User: A glutamate on one helix of my target, a universal stress protein from Dialister, has two arginines and two aromatic rings of a nanobody gathered around it.

The target sequence, possibly a single domain, is: METKKILVPVDGSEPANRAFHIALDLAAKDKAEVTLIDVVDANDMLYATSKVMISPEFYTTIKRKGKELITKLEKEIPESIPHSTEIHVGLPGQMIASVAKEGHFDLIIMGNSGKGALDAFVTGSVSQYVIHHANCPVMIVK

The starting nanobody is: QVQLVESGGGLVQAEGSLRLSCLVSGDTLIRFLMGWYRQAPGKQREFVARISFFDQIKYADSVRGRFTISKDNSKKTLYLQMGSLQPEDTAVYYCRLLGLGAYWGQGTQVTVSS

In silico complex, binder last:
């Protein structure tokens, strides 16, 4: 089966960074395109504000931080690898699974744990959700 | 509780246009991702278009260039402008919302006659 579209969730963590670099290597070999997806966790957002409403300042900050991460990673993508980027707010597992299905992605390559995880051998709730709900193969990178 | 109600479907001749609306109601509305799906008779529901919280838009290849998704946050309404309609576009069109849960509308029928 030929891999044409790879979805790469990113969050600034070491496992996600390793997943990103593995995705680039595979995309070069398979001549696939890579989509970076950054999902700002809505639970963090709601917890931080203690309100349901999102202020204009918080909205701007979330978008800026997501763009900074994406811009940093884009600098590492060779010009020969086609790519796109998506920045979302929501429940990361749900969003990743939905985007992967809608875009007909062939493979999701993601870290086994997210930012703030203390143990690299603990599979996080996001990766577990994606494994159970994605319609395509999922590669988990430790 | 969140409800999605589609409207604007109907019968239209090939090459015609329709505009679908989806009204979102409920006490707490965080709309992280909104989109349109469709289901033709005997087929699985398929993705048509989506618009994110940050206004990123994606279309299915089959409708790119013919359909335009948009939203009006003040009216809590999602739109799908459908142009250059073909008989293959005949389906029930569903609105979808990803918020703190996943929600679907009941659908609106679009029929394109030749």
């Amino acid at each position: 089966m030929e891999t044409k579209k790879i979805l790469v969730p990113v969050d600034g963590s070491e496992p996600a960074n390793r997943a990103f670099h593995i995705a680039l290597d595979l995309a070069a070999k398979d001549k696939a395109e890579v989509t970076l997806i950054d999902v700002v966790d809505a639970n963090d957002m709601l917890y931080a504000t203690s309100k349901v409403m999102i202020s204009p300042e918080f909205y701007t900050t979330i978008k800026r931080k997501g763009k900074e991460l994406i811009t940093k990673l884009e600098k590492e993508i060779p010009e020969s690898i086609p790519h796109s980027t998506e920045i979302h707010v929501g429940l990361p597992g749900q969003m990743i699974a939905s985007v992967a299905k809608e875009g007909h992605f062939d493979l999701i390559i993601m870290g086994n744990s997210g930012k703030g995880a203390l143990d690299a051998f603990v599979t996080g709730s996001v990766s577990q959700y994606v494994i159970h709900h994605a319609n395509c193969p999922v590669m988990i990178v430790k | 509780q969140v409800q999605l109600v589609e409207s604007g479907g109907g019968l239209v001749q090939a090459e015609g246009s329709l505009r679908l609306s989806c009204l979102v109601s409920g006490d707490t509305l965080i709309r992280f991702l909104m989109g349109w799906y469709r289901q033709a008779p005997g087929k699985q529901r398929e993705f048509v278009a989506r618009i994110s919280f940050f206004d990123q838009i994606k279309y299915a290849d089959s409708v790119r260039g013919r359909f335009t998704i948009s939203k009006d946050n003040s009216k809590k309404t999602l739109y799908l402008q459908m142009g250059s309609l073909q008989p293959e576009d005949t389906a029930v069109y569903y609105c979808r919302l990803l918020g703190l849960g996943a929600y679907w509308g009941q659908g609106t029928q679009v029929t394109v006659s030749s």

What does the site look like?

Reply: That glutamate is the target's Glu102. The site also includes a strand from Glu86 to Gly90 and helical surfaces around Ala42, Tyr59 and Gln94. Numbering is sequential along each chain, without an antibody scheme. All structures and binding effects here are model predictions, and experiments might show something different. Each mutant is compared with the template, the best design so far.

User: Binder Arg50 in CDR2 forms salt bridges with target Glu86 and Glu102, while Arg96 in CDR3 pairs with Glu102 and hydrogen-bonds to Ser98. Might p.Arg50Leu with p.Arg96Leu bind more poorly?

Reply: Yes, far poorer binding is expected, and the mutant cannot be placed reliably on the target. Leucine offers the glutamates no countercharge, a likely cause, though this pair cannot tell us which loss matters.

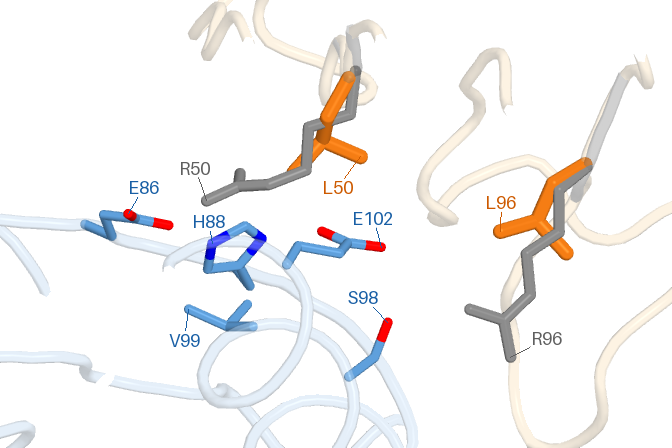
Changes p.Arg50Leu and p.Arg96Leu are laid onto the template's pose near target Glu86, Ser98 and Glu102, with old side chains gray, new ones orange and target residues blue. Here and below, any dashes link polar atoms that lie close in one sampled model; some don't hold up in repeat predictions, and the text doesn't count them.

User: Binder Leu98 in CDR3 rests against target Gln94. Would p.Leu98Phe bind better or worse than the template?

Reply: Much worse, by prediction. The ring loses that contact and only grazes target Ser98, suggesting that it fits this spot less well than a flexible, branched side chain.

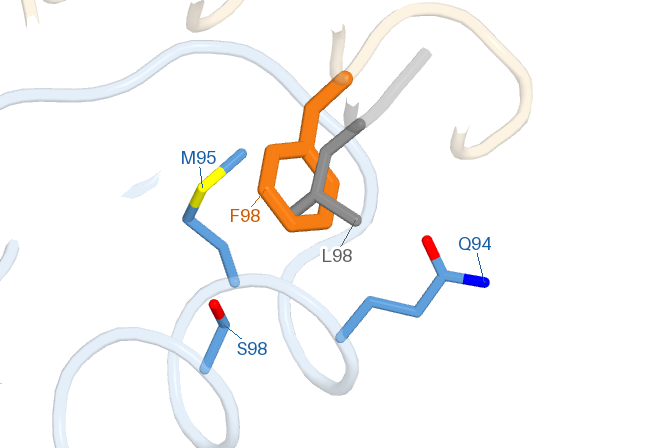
Change p.Leu98Phe is shown with target Gln94, Met95 and Ser98.

User: Binder Phe54 in CDR2 nestles among target Tyr59, Ile62, Lys63, Ile87, His88 and Val89. What would you anticipate from p.Phe54Gln?

Reply: A decline in predicted binding. Glutamine hydrogen-bonds to the Lys63 backbone but touches only Lys63 and Ile87. The new bond probably cannot replace a ring filling the space between helix and strand.

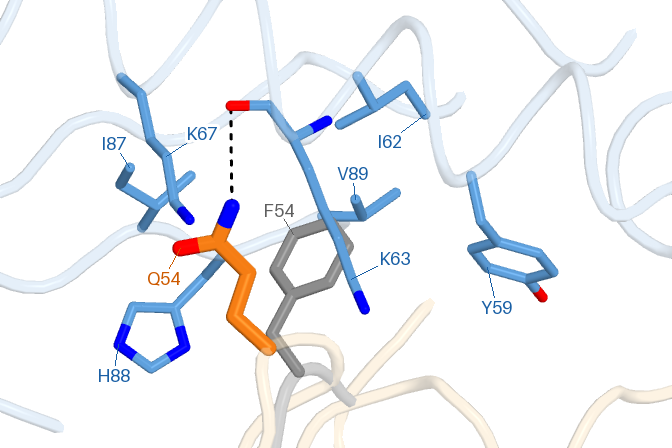
Change p.Phe54Gln is shown with target Tyr59, Ile62, Lys63 and Ile87 to Val89.

User: The binder's Ala102 in CDR3 just brushes target Gln94. Might p.Ala102Ile weaken binding?

Reply: No, it is predicted to bind better. Isoleucine lies against Gln94, its larger side chain apparently closing a gap that alanine leaves open. This mutant becomes the template.

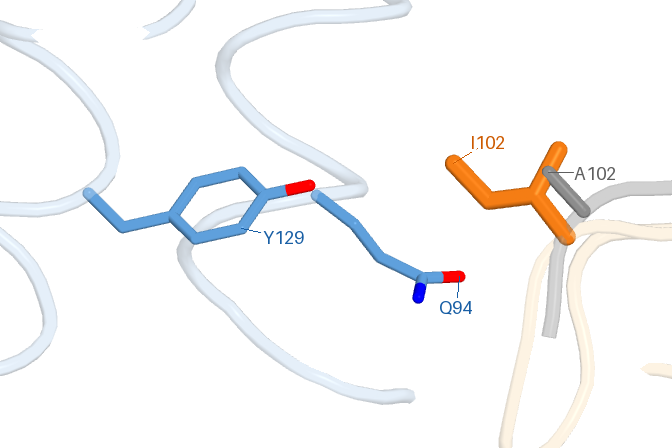
Change p.Ala102Ile is shown with target Gln94 and Tyr129.

User: In this template, binder Arg96 keeps its salt bridge to target Glu102. Is p.Arg96Thr better or worse?

Reply: Far worse in the model, with no dependable binding arrangement. Threonine is short and neutral, so this single change suggests that the arginine's reach and charge matter in their own right.

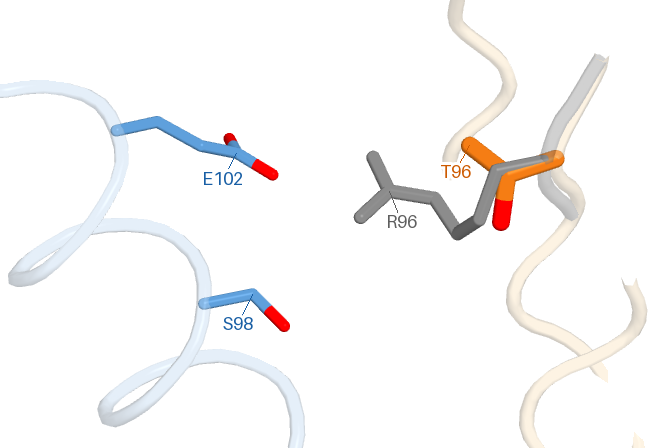
Change p.Arg96Thr is laid onto the template's pose near target Ser98 and Glu102.

User: Binder Gly99 in CDR3 skims target Leu91 and Gln94. What would you expect from p.Gly99Ser?

Reply: Essentially no change in predicted binding. Serine makes the same faint contacts, so its hydroxyl seems to add little. The template keeps glycine.

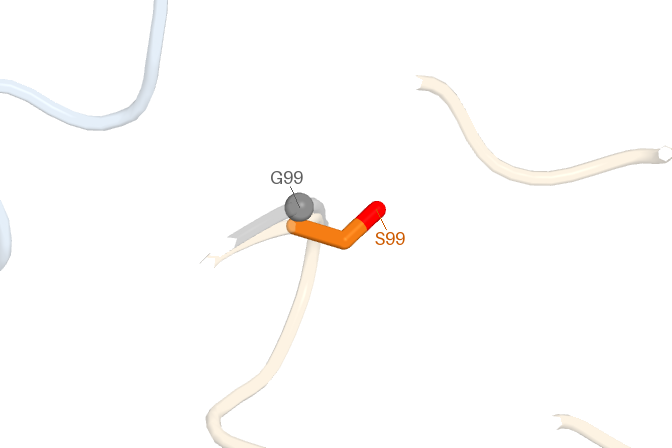
Change p.Gly99Ser is shown, with no target residue near enough to draw.

User: Binder Arg50 still bridges target Glu86 and Glu102. Might p.Arg50Leu alone bind more poorly?

Reply: Yes, much poorer binding is expected, and the position of the nanobody becomes uncertain. Losing either arginine is therefore enough to upset the prediction. Here, leucine presumably leaves two nearby acids short of a positive partner.

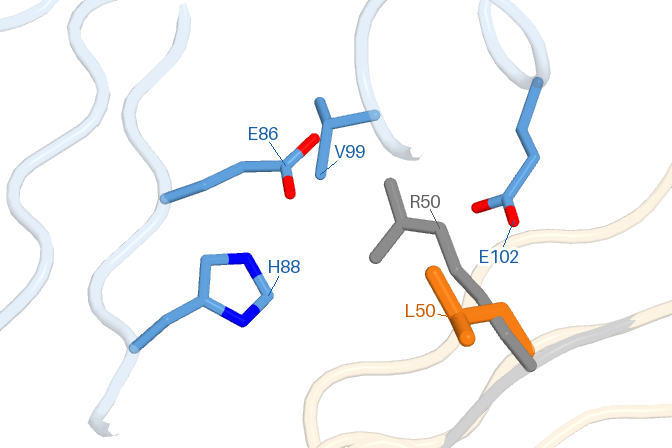
Change p.Arg50Leu is laid onto the template's pose near target Glu86, His88, Val99 and Glu102.

User: In CDR1, binder Phe32 covers target Ala42, Val89 and Gly90, and Leu33 meets Met95. Would p.Phe32Trp with p.Leu33Ile do better or worse?

Reply: Worse, as modelled. Tryptophan keeps Ala42 and Val89 but loses Gly90, while isoleucine retains Met95. Elsewhere, binder Arg31 reaches target Tyr59 and Arg96 regains its bond to Ser98, but Gln56 loses its bond to the Ile87 backbone. The altered shapes may shift the fit, though neither change can be singled out.

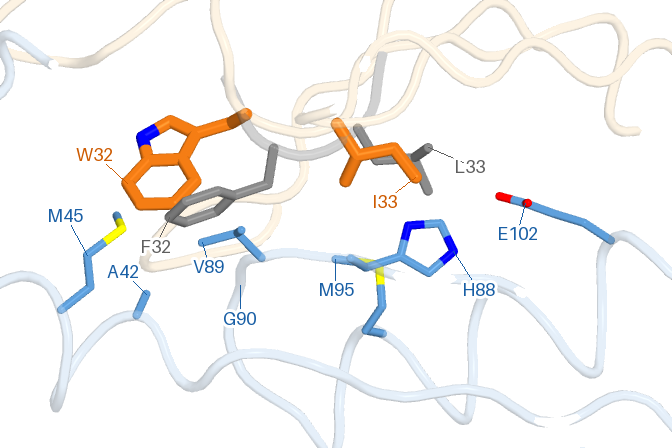
Changes p.Phe32Trp and p.Leu33Ile are shown with target Ala42, Val89, Gly90 and Met95.

User: In CDR2, binder Ser52 hardly reaches target His88, and Gln56 hydrogen-bonds to the Ile87 backbone. What do you anticipate from p.Ser52Asn with p.Gln56Asp?

Reply: An improvement in predicted binding. Asn52 takes over the Ile87 backbone bond, and both leans on and hydrogen-bonds to His88. Asp56 forms a salt bridge with target Lys63, and binder Arg96 bonds to Ser98. An amide suits an exposed strand edge and an acid suits lysine, so either could contribute. Both enter the template.

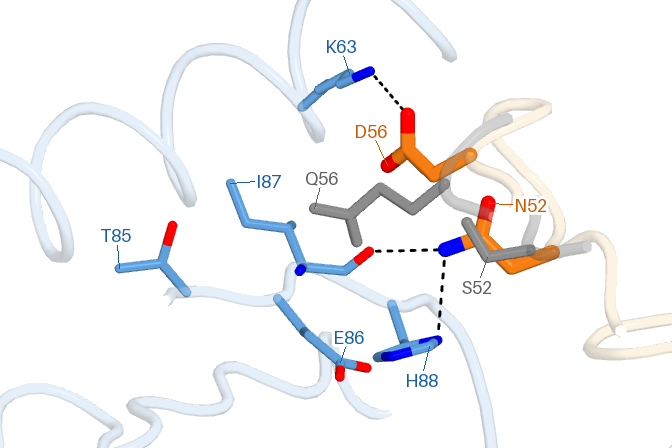
Changes p.Ser52Asn and p.Gln56Asp are shown with target Lys63, Ile87 and His88.

User: Binder Arg50 pairs with target Glu86 and Glu102, and Asn52 now bonds to Ile87 and His88. Might p.Arg50Ser with p.Asn52Gly bind more poorly?

Reply: Yes, the prediction is far poorer, with no trustworthy placement. Neither small replacement can reproduce those side-chain bonds. Losing Arg50 could be sufficient, as with leucine, so the cost of glycine is unclear.

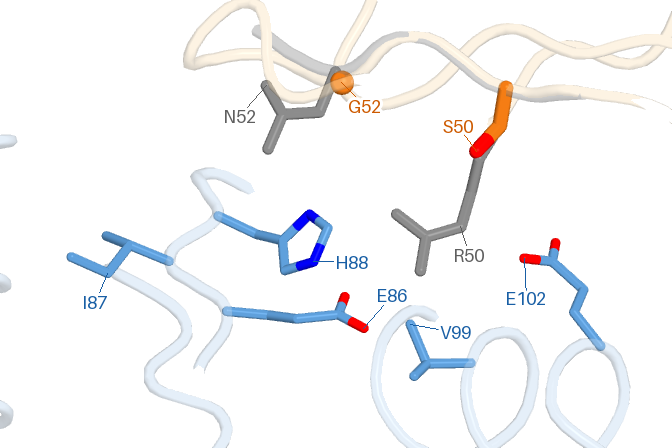
Changes p.Arg50Ser and p.Asn52Gly are laid onto the template's pose near target Glu86, Ile87, His88 and Glu102.

User: Binder Phe32 lies on target Ala42, Val89 and Gly90, and Lys58 in CDR2 forms a salt bridge with Glu86. Is p.Phe32Thr with p.Lys58Glu better or worse?

Reply: Worse binding is predicted. Threonine keeps Val89 and Gly90 but misses Ala42, and Glu58 finds no lasting partner. Reduced nonpolar cover, an acid placed near target Glu86, or both could be responsible.

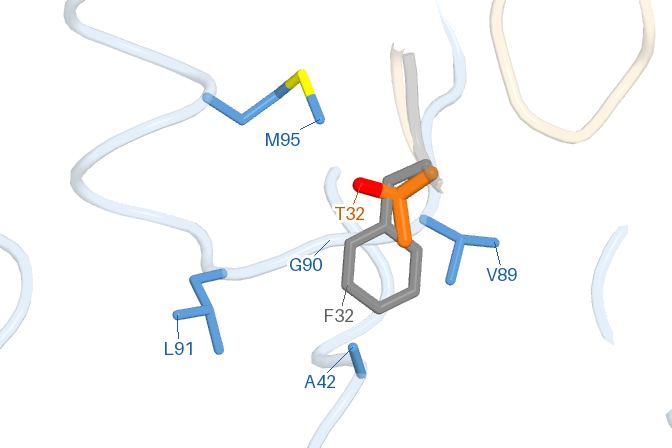
Change p.Phe32Thr is shown with target Ala42, Val89, Gly90 and Leu91.

User: Binder Phe53 in CDR2 contacts target Tyr59 and Val89, while Leu100 in CDR3 only grazes Leu46, Leu91 and Gln94. What would p.Phe53Val with p.Leu100Phe do?

Reply: Predicted binding improves. Valine keeps both contacts, and Phe100 settles against target Ala42, Leu46 and Leu91. Binder Phe32 also gains Leu91, although Leu98 loses a contact with Met95. Fuller cover of this hydrophobic patch is a plausible reason, but the two changes are not separated. Both join the template.

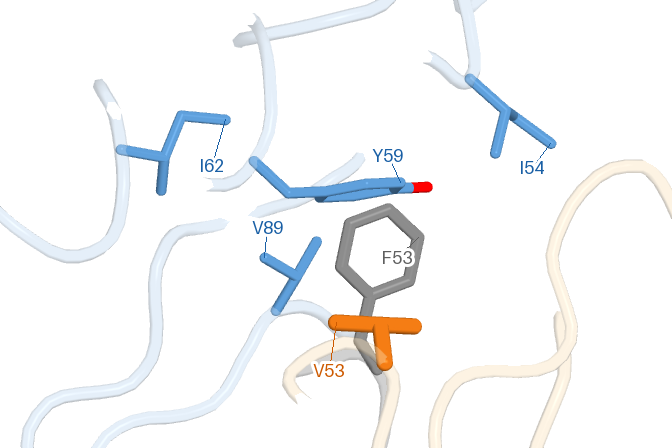
Change p.Phe53Val is shown with target Ile54, Tyr59, Ile62 and Val89.

User: Binder Val53 touches target Tyr59 and Val89, and Leu98 sits against Gln94. Might p.Val53Ile with p.Leu98Pro weaken binding?

Reply: Yes, greatly, according to the model. Isoleucine keeps only Tyr59, and proline merely brushes target Met95, Ser98 and Glu102. The backbone of binder Gly101 gains a bond to Gln94, but Arg96 loses its salt bridge, Ile102 loses Gln94 and Phe32 loses Leu91. Proline's rigid backbone may distort CDR3, though isoleucine could share the blame.

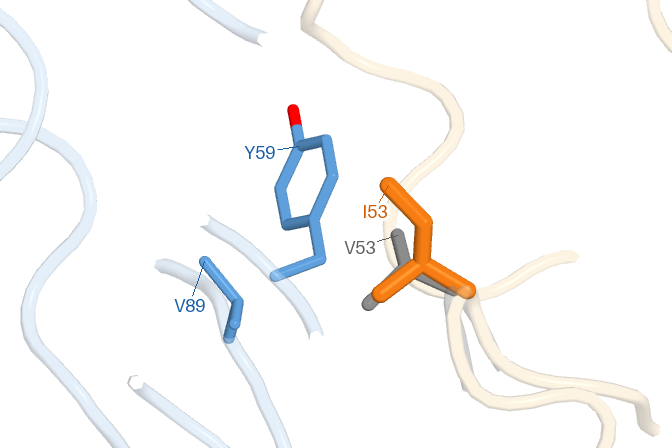
Change p.Val53Ile is shown with target Tyr59 and Val89.

User: Binder Asp56 pairs with target Lys63. Would p.Asp56Met bind better or worse?

Reply: Neither; the prediction is about the same. Methionine lies along target Glu86 and Ile87, while binder Val53 loses Tyr59. The new contacts may offset the lost salt bridge, which appears replaceable. The template keeps aspartate.

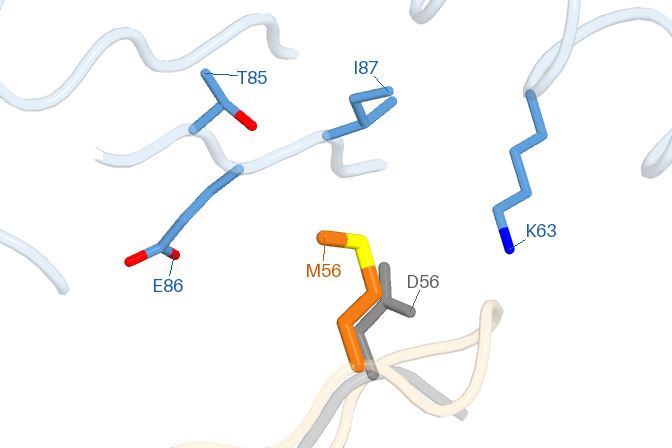
Change p.Asp56Met is shown with target Lys63, Glu86 and Ile87.

User: With binder Asp56 on target Lys63 and Leu98 on Gln94, what would you anticipate from p.Asp56Lys plus p.Leu98Pro?

Reply: A steep decline in predicted binding, with no clear docking position. Lysine could repel target Lys63, and proline could again bend CDR3. Both proline mutants fare badly, but each carries a second change.

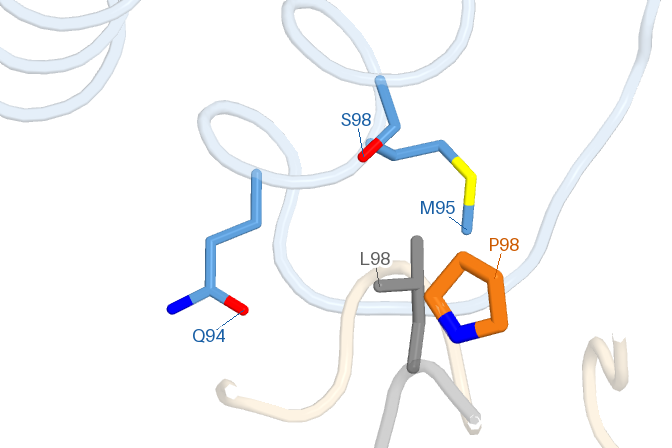
Change p.Leu98Pro is shown with target Gln94, Met95 and Ser98.

User: Binder Gly101 in CDR3 makes glancing contact with target Gln94. Might p.Gly101Arg bind more poorly?

Reply: No, similar binding is expected. Arginine also only skims Gln94, while binder Leu98 regains Met95. The long side chain probably points mostly into solvent. The template is unchanged.

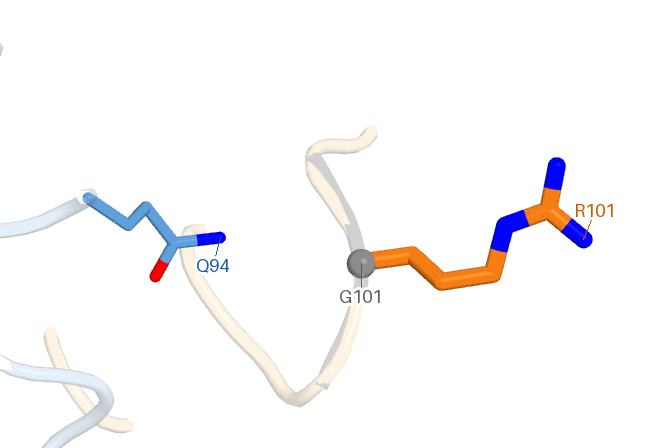
Change p.Gly101Arg is shown with target Gln94.

User: Binder Asn52 hydrogen-bonds to target His88 and the Ile87 backbone. Is p.Asn52Lys better or worse?

Reply: Far worse by prediction, and the complex has no reliable geometry. Lysine cannot both donate and accept hydrogen bonds as the amide does. Since the starting serine is tolerated, excess length or positive charge beside binder Arg50 may matter more than the lost bonds.

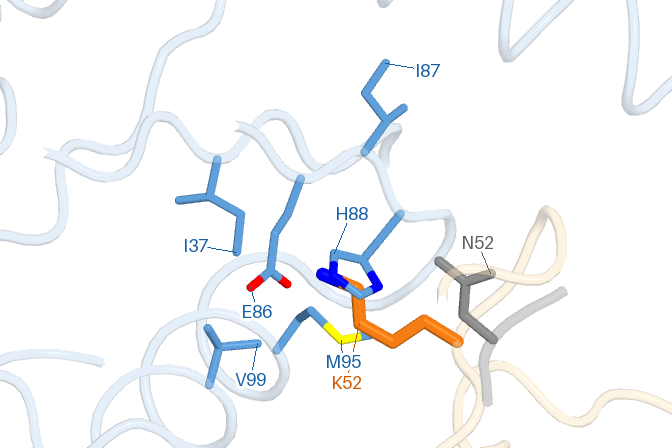
Change p.Asn52Lys is laid onto the template's pose near target Glu86, Ile87 and His88.

User: Which design comes out best overall?

Reply: The template carrying p.Ser52Asn, p.Phe53Val, p.Gln56Asp, p.Leu100Phe and p.Ala102Ile. It is predicted to bind far better than the start, with a confidently modelled interface.

Its sequence is: QVQLVESGGGLVQAEGSLRLSCLVSGDTLIRFLMGWYRQAPGKQREFVARINVFDDIKYADSVRGRFTISKDNSKKTLYLQMGSLQPEDTAVYYCRLLGFGIYWGQGTQVTVSS

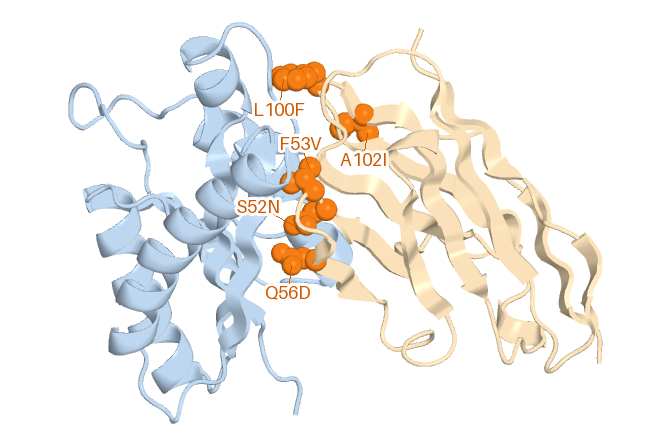
The whole final complex shows the target in pale blue and the binder in pale orange, with side chains that differ from the start as orange spheres.

User: What does this target want from a binder?

Reply: The predictions favor arginines at binder positions 50 and 96, both pairing with target Glu102 and the first also with Glu86. Framework Tyr37 and Phe47 flank Glu102 too, but are untested. Along the target strand, they favor a compact amide at binder 52 and an aromatic ring at 54, with aspartate or methionine serving about equally at 56.

The best design covers the patch around target Ala42 and Leu91 with phenylalanines at binder 32 and 100, and uses valine at 53. Against target Gln94, the predictions favor leucine at binder 98 and isoleucine at 102, while serine at 99 or arginine at 101 makes little difference.

They argue against removing either anchoring arginine, or placing lysine at 52, glutamine at 54 or phenylalanine at 98. Proline at 98, tryptophan or threonine at 32, lysine at 56 and glutamate at 58 also look unfavorable, though that evidence comes only from paired changes.